The target is a STAS/SEC14 domain-containing protein from Cytophagales.

Target sequence: MHHNEDVECIHMKWTGFATSDKYRHGMNTGLEKVKEKKVSRWLADMAEMGVITPNDQKWTNEDWFARLLAAGIRTAAVVMSKDIFNQLAVKKIGEDMTDNSYTMHFFDDLEEAKKWLSAYKIEEKEEEE

Starting binder, an 83-residue minibinder and the first baseline: MTREEFEDIMNEINEEAERRPLPPELKARIYFLEWFYGLYGYYLEKRGQREEVSDEMQKLFAAFLASLKSDPVLAPYAARLEQ

The two are predicted to dock like this:
Amino acid sequence: MHHNEDVECIHMKWTGFATSDKYRHGMNTGLEKVKEKKVSRWLADMAEMGVITPNDQKWTNEDWFARLLAAGIRTAAVVMSKDIFNQLAVKKIGEDMTDNSYTMHFFDDLEEAKKWLSAYKIEEKEEEE
Amino acid sequence: MTREEFEDIMNEINEEAERRPLPPELKARIYFLEWFYGLYGYYLEKRGQREEVSDEMQKLFAAFLASLKSDPVLAPYAARLEQ
């Protein structure tokens, strides 16, 4: 679990299969870090991550997502896993994460994800003071 | 293979996964059953009985078969599904 100084985001890297306890603990720890660092951007590096169970997918959408928005996250970049089970799970999760104030994009490459996450800040601030 | 026969094989796999301890990731992949209708479509395409299925379903079927083959008890089910 890292605060990414280059992009001003919470950078979460996953490797392998995470049991429900580890998955939910990591997701909740990420939220605490968001509150501590007061960032609005999330970088989920799932390139080496395994399957997310249906129960954990449901928990993510029905419990965790609202708390993510409440903590202040408005933008997420996701680096896609090479594991097709994870890819399908994460796509399903993303399809169910709908909110006008939240933007999520998928990438094949970590550096592309970082670049997009950085550039998105410019577009969002065009109308803000 | 008929849809009923395919579904029977998938049900047998799920029942075996519940009867004994499996590596947790393998068990999680087996319980990803809500995609098995897509797997049947891919099965029919391999038999020439359907024009095509999505690339995602083809990859899922291949990865599912590989997962089954990683376990000596489940490997025979992969062979049955490849026929």
């Amino acid at each position: 679990m890292h605060h990414n100084e280059d992009v001003e985001c919470i950078h979460m890297k996953w490797t392998g299969f995470a049991t429900s306890d580890k998955y939910r603990h990591g997701m909740n720890t990420g939220l605490e870090k968001v509150k501590e660092k007061k960032v609005s951007r999330w970088l989920a590096d799932m390139a080496e991550m395994g399957v997310i169970t249906p129960n954990d997918q449901k928990w993510t959408n029905e419990d965790w997502f609202a708390r993510l928005l409440a903590a202040g996250i408005r933008t997420a970049a996701v680096v896609m896993s090479k594991d097709i089970f994870n890819q399908l799970a994460v796509k399903k999760i993303g399809e169910d994460m709908t909110d006008n104030s939240y933007t999520m994009h998928f990438f094949d490459d970590l550096e592309e994800a970082k670049k997009w996450l950085s550039a998105y800040k410019i577009e969002e601030k065009e109308e803000e003071e | 293979m008929t849809r009923e026969e395919f579904e029977d094989i998938m049900n047998e796999i799920n029942e075996e996964a519940e009867r004994r301890p499996l590596p947790p990731e393998l068990k999680a992949r087996i319980y990803f059953l809500e995609w098995f209708y897509g797997l049947y479509g891919y099965y029919l395409e391999k038999r020439g009985q359907r024009e095509e299925v999505s690339d995602e379903m083809q990859k899922l079927f291949a990865a599912f078969l590989a997962s089954l083959k990683s376990d000596p008890v489940l490997a025979p089910y992969a062979a049955r599904l490849e026929q």

Both the complex structures and the verdicts on binding below are computed, not measured in a lab.

### F32R

Problem: F32 sits in helix 2 of the binder. What happens when this aromatic residue becomes a positively charged arginine?

Solution: F32R is far inferior by the score, so the baseline stands. F32 lies against the target's V51 and F85, two hydrophobic residues. With arginine, the prediction settles on no trustworthy complex, so there are no new contacts to read. A likely reason is that a charged side chain is a poor replacement for an aromatic ring on a greasy surface.

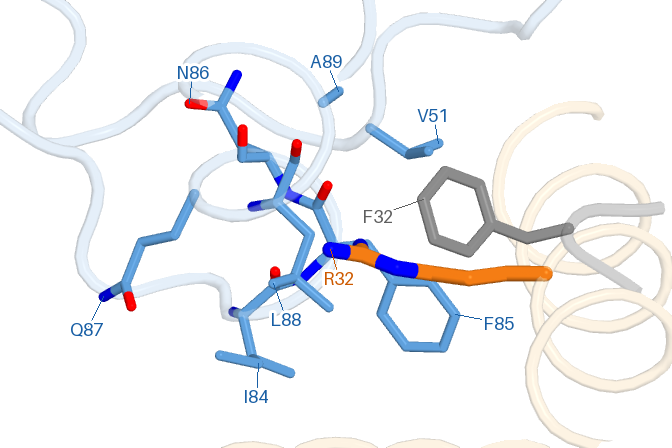
F32R laid onto the earlier design's pose, with the old side chain in gray, the new one in orange and target residues, including V51 and F85, in blue. Only one of the repeated predictions is pictured each time, with dashes for its possible hydrogen bonds; the text counts only contacts that most of the models share.

### W35E

Problem: W35 is also in helix 2. How does the binder fare when this large aromatic residue becomes a negatively charged glutamate?

Solution: W35E is superior by the score and becomes the new baseline. W35 made no lasting contact with the target, so the change gives up little there. E35 rests against the target's P54. That is a modest contact, and it may not account for the whole gain.

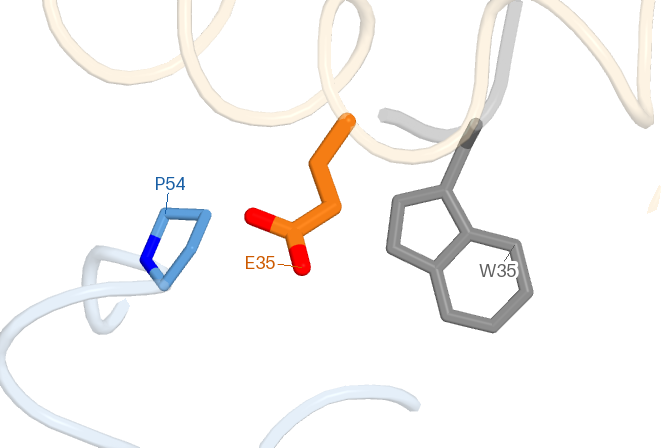
W35E, with the old binder laid onto the new pose, beside target P54.

### R29F

Problem: R29 is in the middle of helix 2. Can phenylalanine, which is bulky but uncharged, take its place?

Solution: The R29F mutant is predicted to bind much more weakly, and the baseline is kept. R29 does two jobs: it lies along the target's V51 and F85, and it forms a salt bridge with D83. The phenylalanine version yields no reliable complex. Phenylalanine could offer hydrophobic contact but not the positive charge, and that loss probably matters.

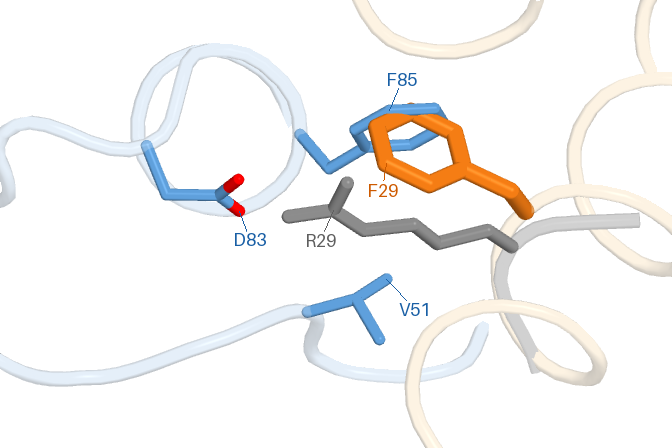
R29F laid onto the earlier design's pose, near target V51, D83 and F85.

### E25Y + A28L

Problem: Two changes in helix 2 arrive together. E25 becomes tyrosine and A28 becomes leucine, both larger and less polar or more hydrophobic. What is the combined effect?

Solution: By the score, this mutant is far inferior, and neither change is carried forward. E25 and A28 both touch the target's F17, and E25 also sits near D83, which has the same negative charge. The model finds no dependable arrangement for the double mutant. Added bulk near F17 may be the difficulty, but this test cannot say which change is responsible.

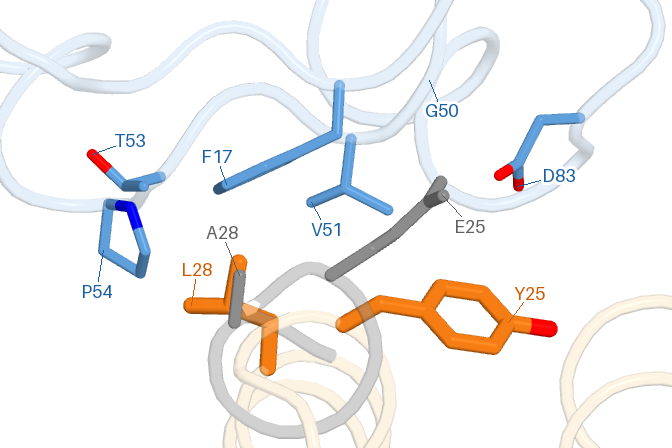
E25Y and A28L near target F17, V51 and D83.

### F64P

Problem: F64 sits in helix 3. What does proline do there?

Solution: F64P is predicted to bind much more weakly, leaving the baseline unchanged. F64 contacts the target's F85, and no credible complex emerges once it is proline. Proline removes the aromatic ring and also tends to disrupt helices, so the damage may be to the binder's fold as much as to the contact.

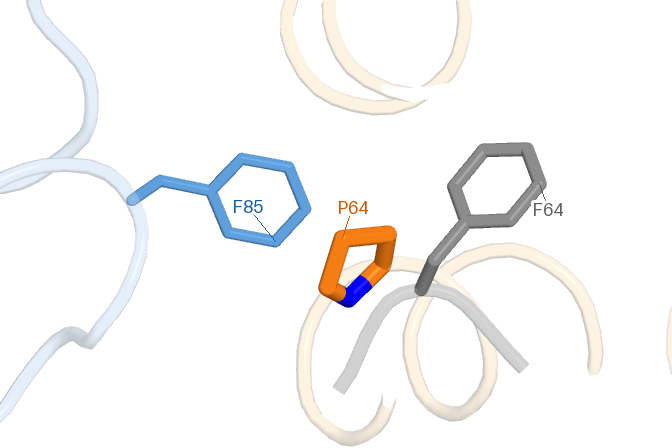
F64P laid onto the earlier design's pose, near target F85.

### R29M + A63P

Problem: R29 in helix 2 becomes methionine, long and flexible but uncharged, while A63 in helix 3 becomes proline. How does the pair perform?

Solution: The pair is far inferior by the score and is dropped. R29 touches V51 and F85 and pairs with D83 on the target, while A63 touches F85. The double mutant gives no pose worth trusting. Losing the arginine's charge and putting proline in a helix are both plausible causes, and the result does not separate them.

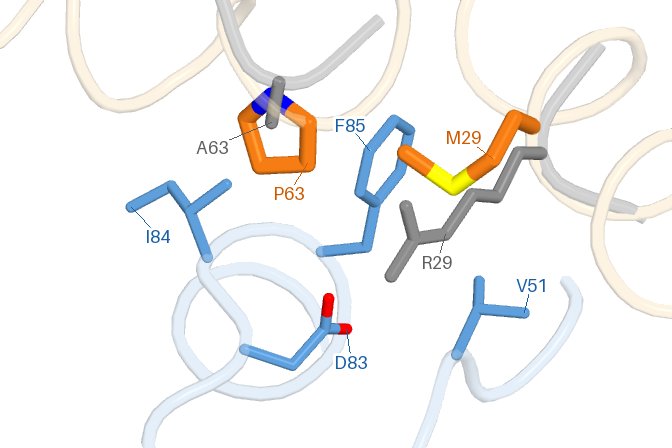
R29M and A63P laid onto the earlier design's pose, near target V51, D83 and F85.

### F32Y

Problem: Tyrosine is close to phenylalanine with a hydroxyl group added. Does position 32 accept it?

Solution: F32Y is inferior by the score, though not as drastically as F32R, and the baseline holds. F32 now lies against the target's V51, P54 and F85. Y32 keeps all three and adds A89, so a count of neighbors would have suggested the opposite result. One possible reason is the cost of placing a polar hydroxyl among mostly hydrophobic residues.

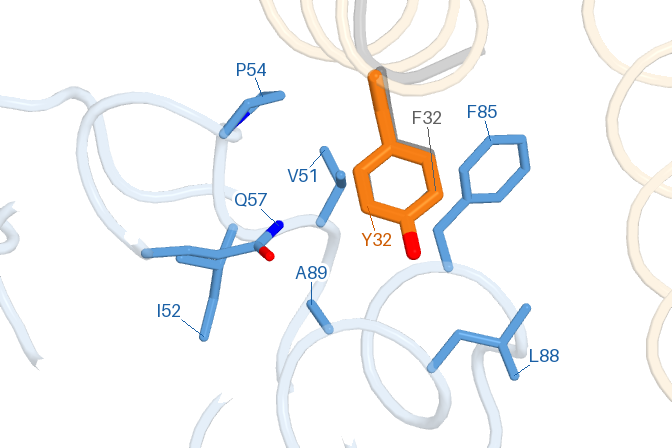
F32Y near target V51, P54, F85 and A89.

### R29V

Problem: Valine is short, branched and uncharged. How does it serve in place of R29?

Solution: With R29V, binding is predicted to be much weaker, so R29 stays in the baseline. The arginine's contacts with V51 and F85 and its salt bridge with D83 have no modelled replacement, because the valine mutant produces no convincing complex. Valine is both smaller and neutral, so it cannot restore the charge pairing.

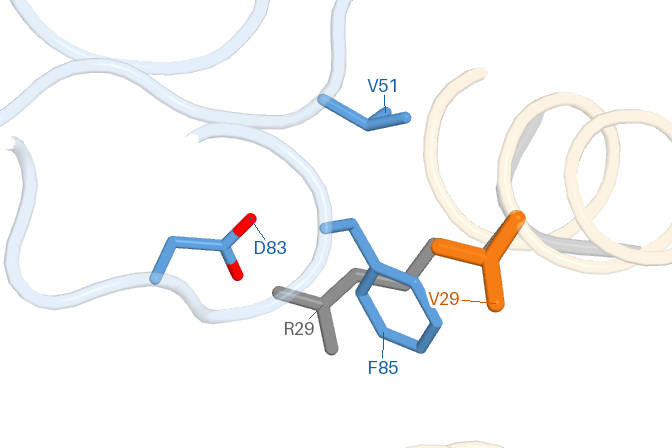
R29V near target V51, D83 and F85.

### E25R

Problem: E25 carries a negative charge in helix 2. What if that charge is reversed with arginine?

Solution: E25R is far inferior by the score and is not kept. On paper the change looks sensible, since E25 sits near the target's D83, another negative charge, as well as touching F17. Yet the arginine mutant gives no complex the model is sure of. The contacts do not explain why easing that apparent repulsion fails to help.

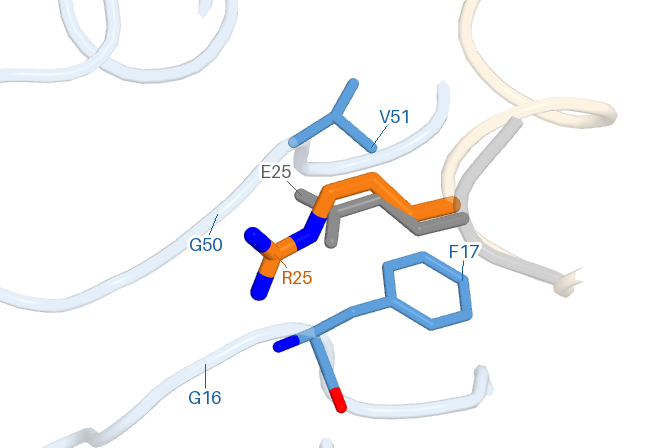
E25R laid onto the earlier design's pose, near target F17, G50 and V51.

### A28W

Problem: A28 is one of the smallest side chains in helix 2. What follows from replacing it with tryptophan, the largest?

Solution: The A28W mutant is predicted to bind much more weakly, and the baseline does not change. W28 keeps the contact with the target's F17 and gains T53 and P54. Nearby, the side chain of E25 picks up a hydrogen bond to the backbone of V51 and also touches that residue, but F32 loses its own contact with V51. The likeliest reading is that tryptophan's bulk disturbs a close fit.

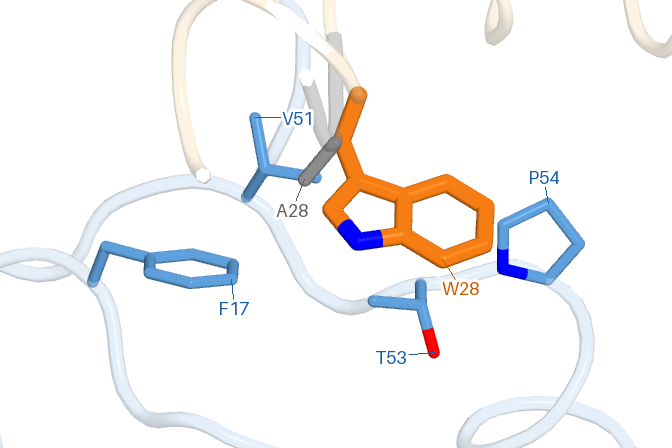
A28W near target F17, V51, T53 and P54.

### L33M

Problem: L33 in helix 2 becomes methionine, another hydrophobic side chain but a more flexible one. Does so mild a change register?

Solution: It does: L33M is superior by the score and becomes the new baseline, alongside W35E. L33 had no steady partner on the target, whereas M33 lies against F85. A longer, flexible hydrophobic side chain reaching an aromatic residue is a reasonable explanation.

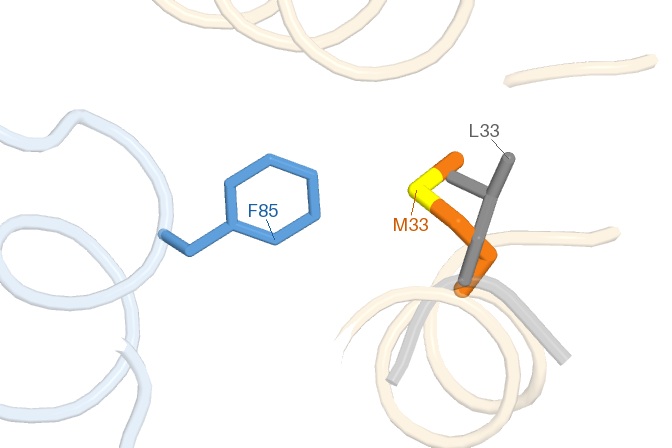
L33M near target F85.

### N14L + A63V

Problem: N14 in helix 1 becomes leucine and A63 in helix 3 becomes valine. What do these two hydrophobic changes do together?

Solution: The score barely moves, and the baseline is retained. Position 14 has no steady target contact before or after. A63 touches the target's F85, and V63 touches both F85 and I84. The extra contact brings no visible benefit, though an effect at one position could be masking an opposite effect at the other.

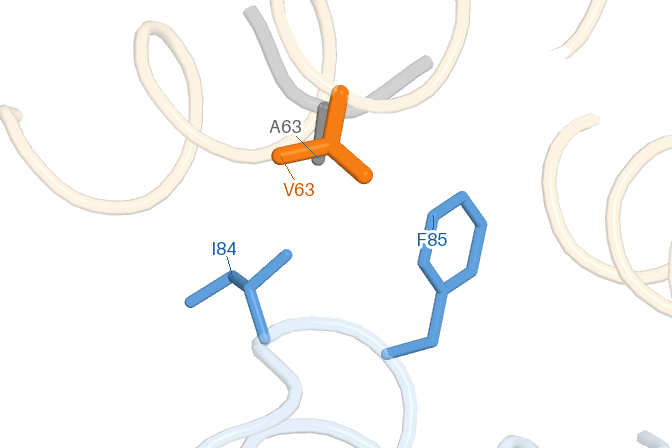
A63V near target I84 and F85.

### E25M + E56Y

Problem: Two glutamates are replaced at once, E25 in helix 2 by methionine and E56 in helix 3 by tyrosine. How does the binder respond?

Solution: This mutant is far inferior by the score, and both glutamates remain. E25 touches the target's F17, while E56 lies against L88 and forms a salt bridge with K91. The double mutant has no pose to rely on. Tyrosine cannot supply the negative charge that pairs with K91, which may contribute, but the share of each change is unknown.

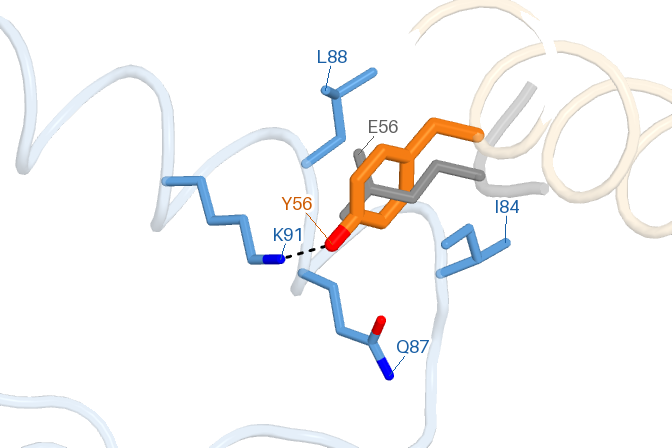
E56Y near target L88 and K91.

### P24I

Problem: P24 belongs to helix 2. Can isoleucine, also hydrophobic, stand in for it?

Solution: P24I is predicted to bind much more weakly, so the proline stays. The contact list offers no explanation: P24 touches the target's F17, and so does I24. The cause may lie in the shape of the binder itself, but the contacts alone cannot show that.

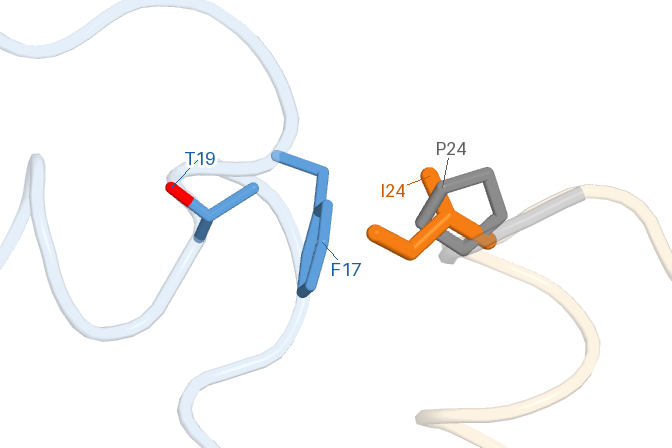
P24I near target F17 and T19.

### Q58E

Problem: Q58 in helix 3 becomes glutamate, nearly the same size but negatively charged. Does the added charge matter?

Solution: Q58E scores about level with the baseline, which is left as it is. Neither side chain makes a steady contact with the target, so a small effect is unsurprising.

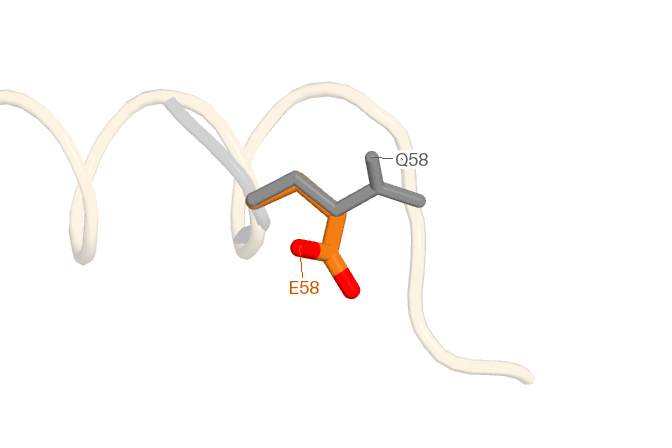
Q58E, with no target residue close enough to be drawn.

### R29L

Problem: Leucine is hydrophobic and uncharged. How does it do at position 29?

Solution: R29L is far inferior by the score, and the arginine is kept. As before, R29 contacts the target's V51 and F85 and pairs with D83, and the mutant gives no trustworthy complex. Phenylalanine, valine and leucine have each now fared badly here alone, which fits a need for positive charge.

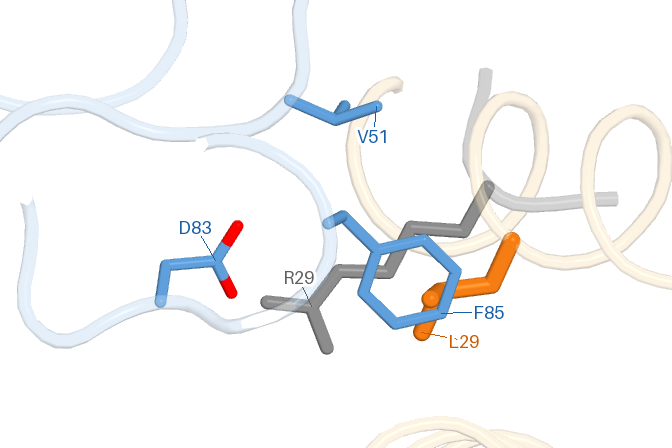
R29L laid onto the earlier design's pose, near target V51, D83 and F85.

### F32Y, with M33 in place

Problem: The baseline now carries M33 beside position 32. Does tyrosine fare differently in this setting?

Solution: No: F32Y is again predicted to bind more weakly, and F32 stays. This time F32 touches the target's V51, P54, F85 and A89, and Y32 loses A89. The earlier F32Y mutant gained that contact and still did worse, so A89 cannot be the common cause. The added hydroxyl remains a plausible one.

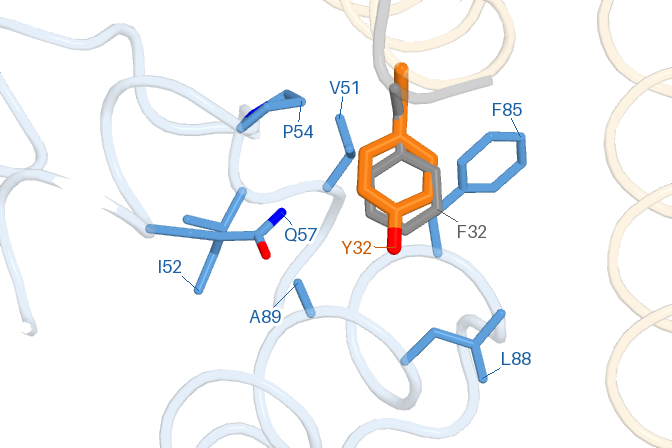
F32Y in the later baseline, near target V51, P54, F85 and A89.

### F6A + E15D

Problem: Both changes fall in helix 1. F6 shrinks to alanine, and E15 becomes aspartate, which is shorter but keeps its negative charge. What do they do as a pair?

Solution: The pair is superior by the score and joins the baseline. Neither position has a steady target contact before or after. Elsewhere, E35 loses its contact with P54 and F64 loses its contact with F85, so the contacts do not explain the gain. Nor can it be assigned to either change alone.

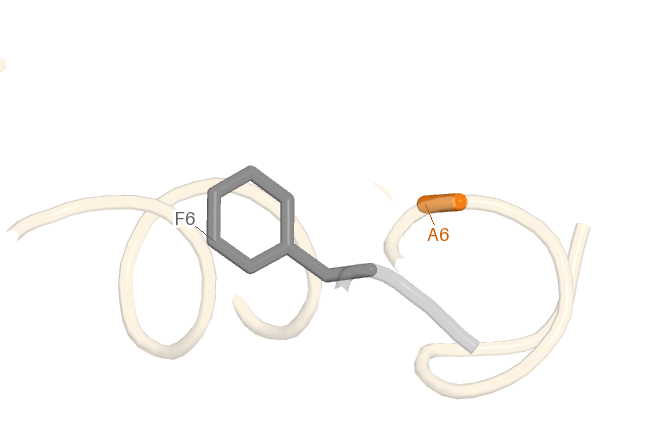
F6A, with no target residue close enough to be drawn.

### The final design

The last mutant is the overall best. It carries W35E, L33M, F6A and E15D, and is predicted to bind far more tightly than the starting design.

Final binder sequence: MTREEAEDIMNEINDEAERRPLPPELKARIYFMEEFYGLYGYYLEKRGQREEVSDEMQKLFAAFLASLKSDPVLAPYAARLEQ

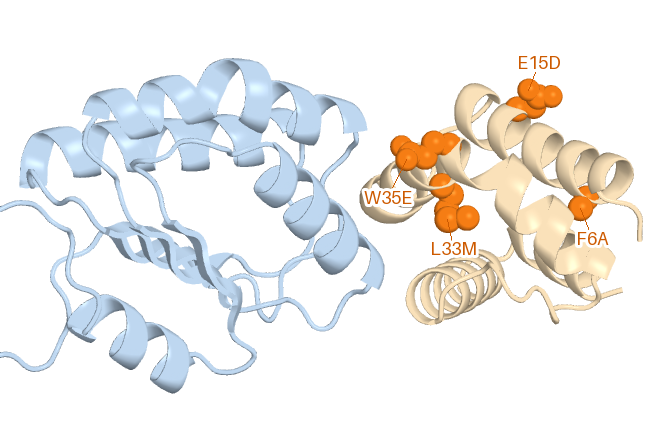
The whole final complex, with the target in pale blue, the binder in pale orange and the side chains that differ from the start as orange spheres.

### What this target wants from a binder

The predictions favor a helix 2 that combines hydrophobic contact with well-placed charge. Position 32 wants a plain aromatic: phenylalanine lies against V51, P54, F85 and A89, while tyrosine is worse and arginine far worse. Position 29 wants arginine, which reaches V51 and F85 and pairs with D83. Every uncharged replacement fared far worse, although methionine was tried only alongside A63P.

Around the target's F17, the predictions favor leaving P24, E25 and A28 alone. Tryptophan at 28, arginine at 25 and isoleucine at 24 each failed alone, and the larger residues tried in pairs did no better. Methionine at 33 is favored for its contact with F85. Glutamate at 35 is favored over tryptophan, and in the final model it forms a salt bridge with the target's K92.

Helix 3 supplies K59 against I84, L60 against I84, F85 and L88, and E56 paired with K91. None of these three was tested alone, so their importance is inferred from contacts. A63 tolerates valine, at least alongside N14L. Proline is best avoided in this helix: it failed alone at 64, and at 63 in a pair. The contact between F64 and F85 seems less essential, since the final design does without it.

Contacts are a useful guide here, but an incomplete one. Some mutants kept or gained them and still scored worse, while the last improvement came from positions that do not steadily touch the target at all.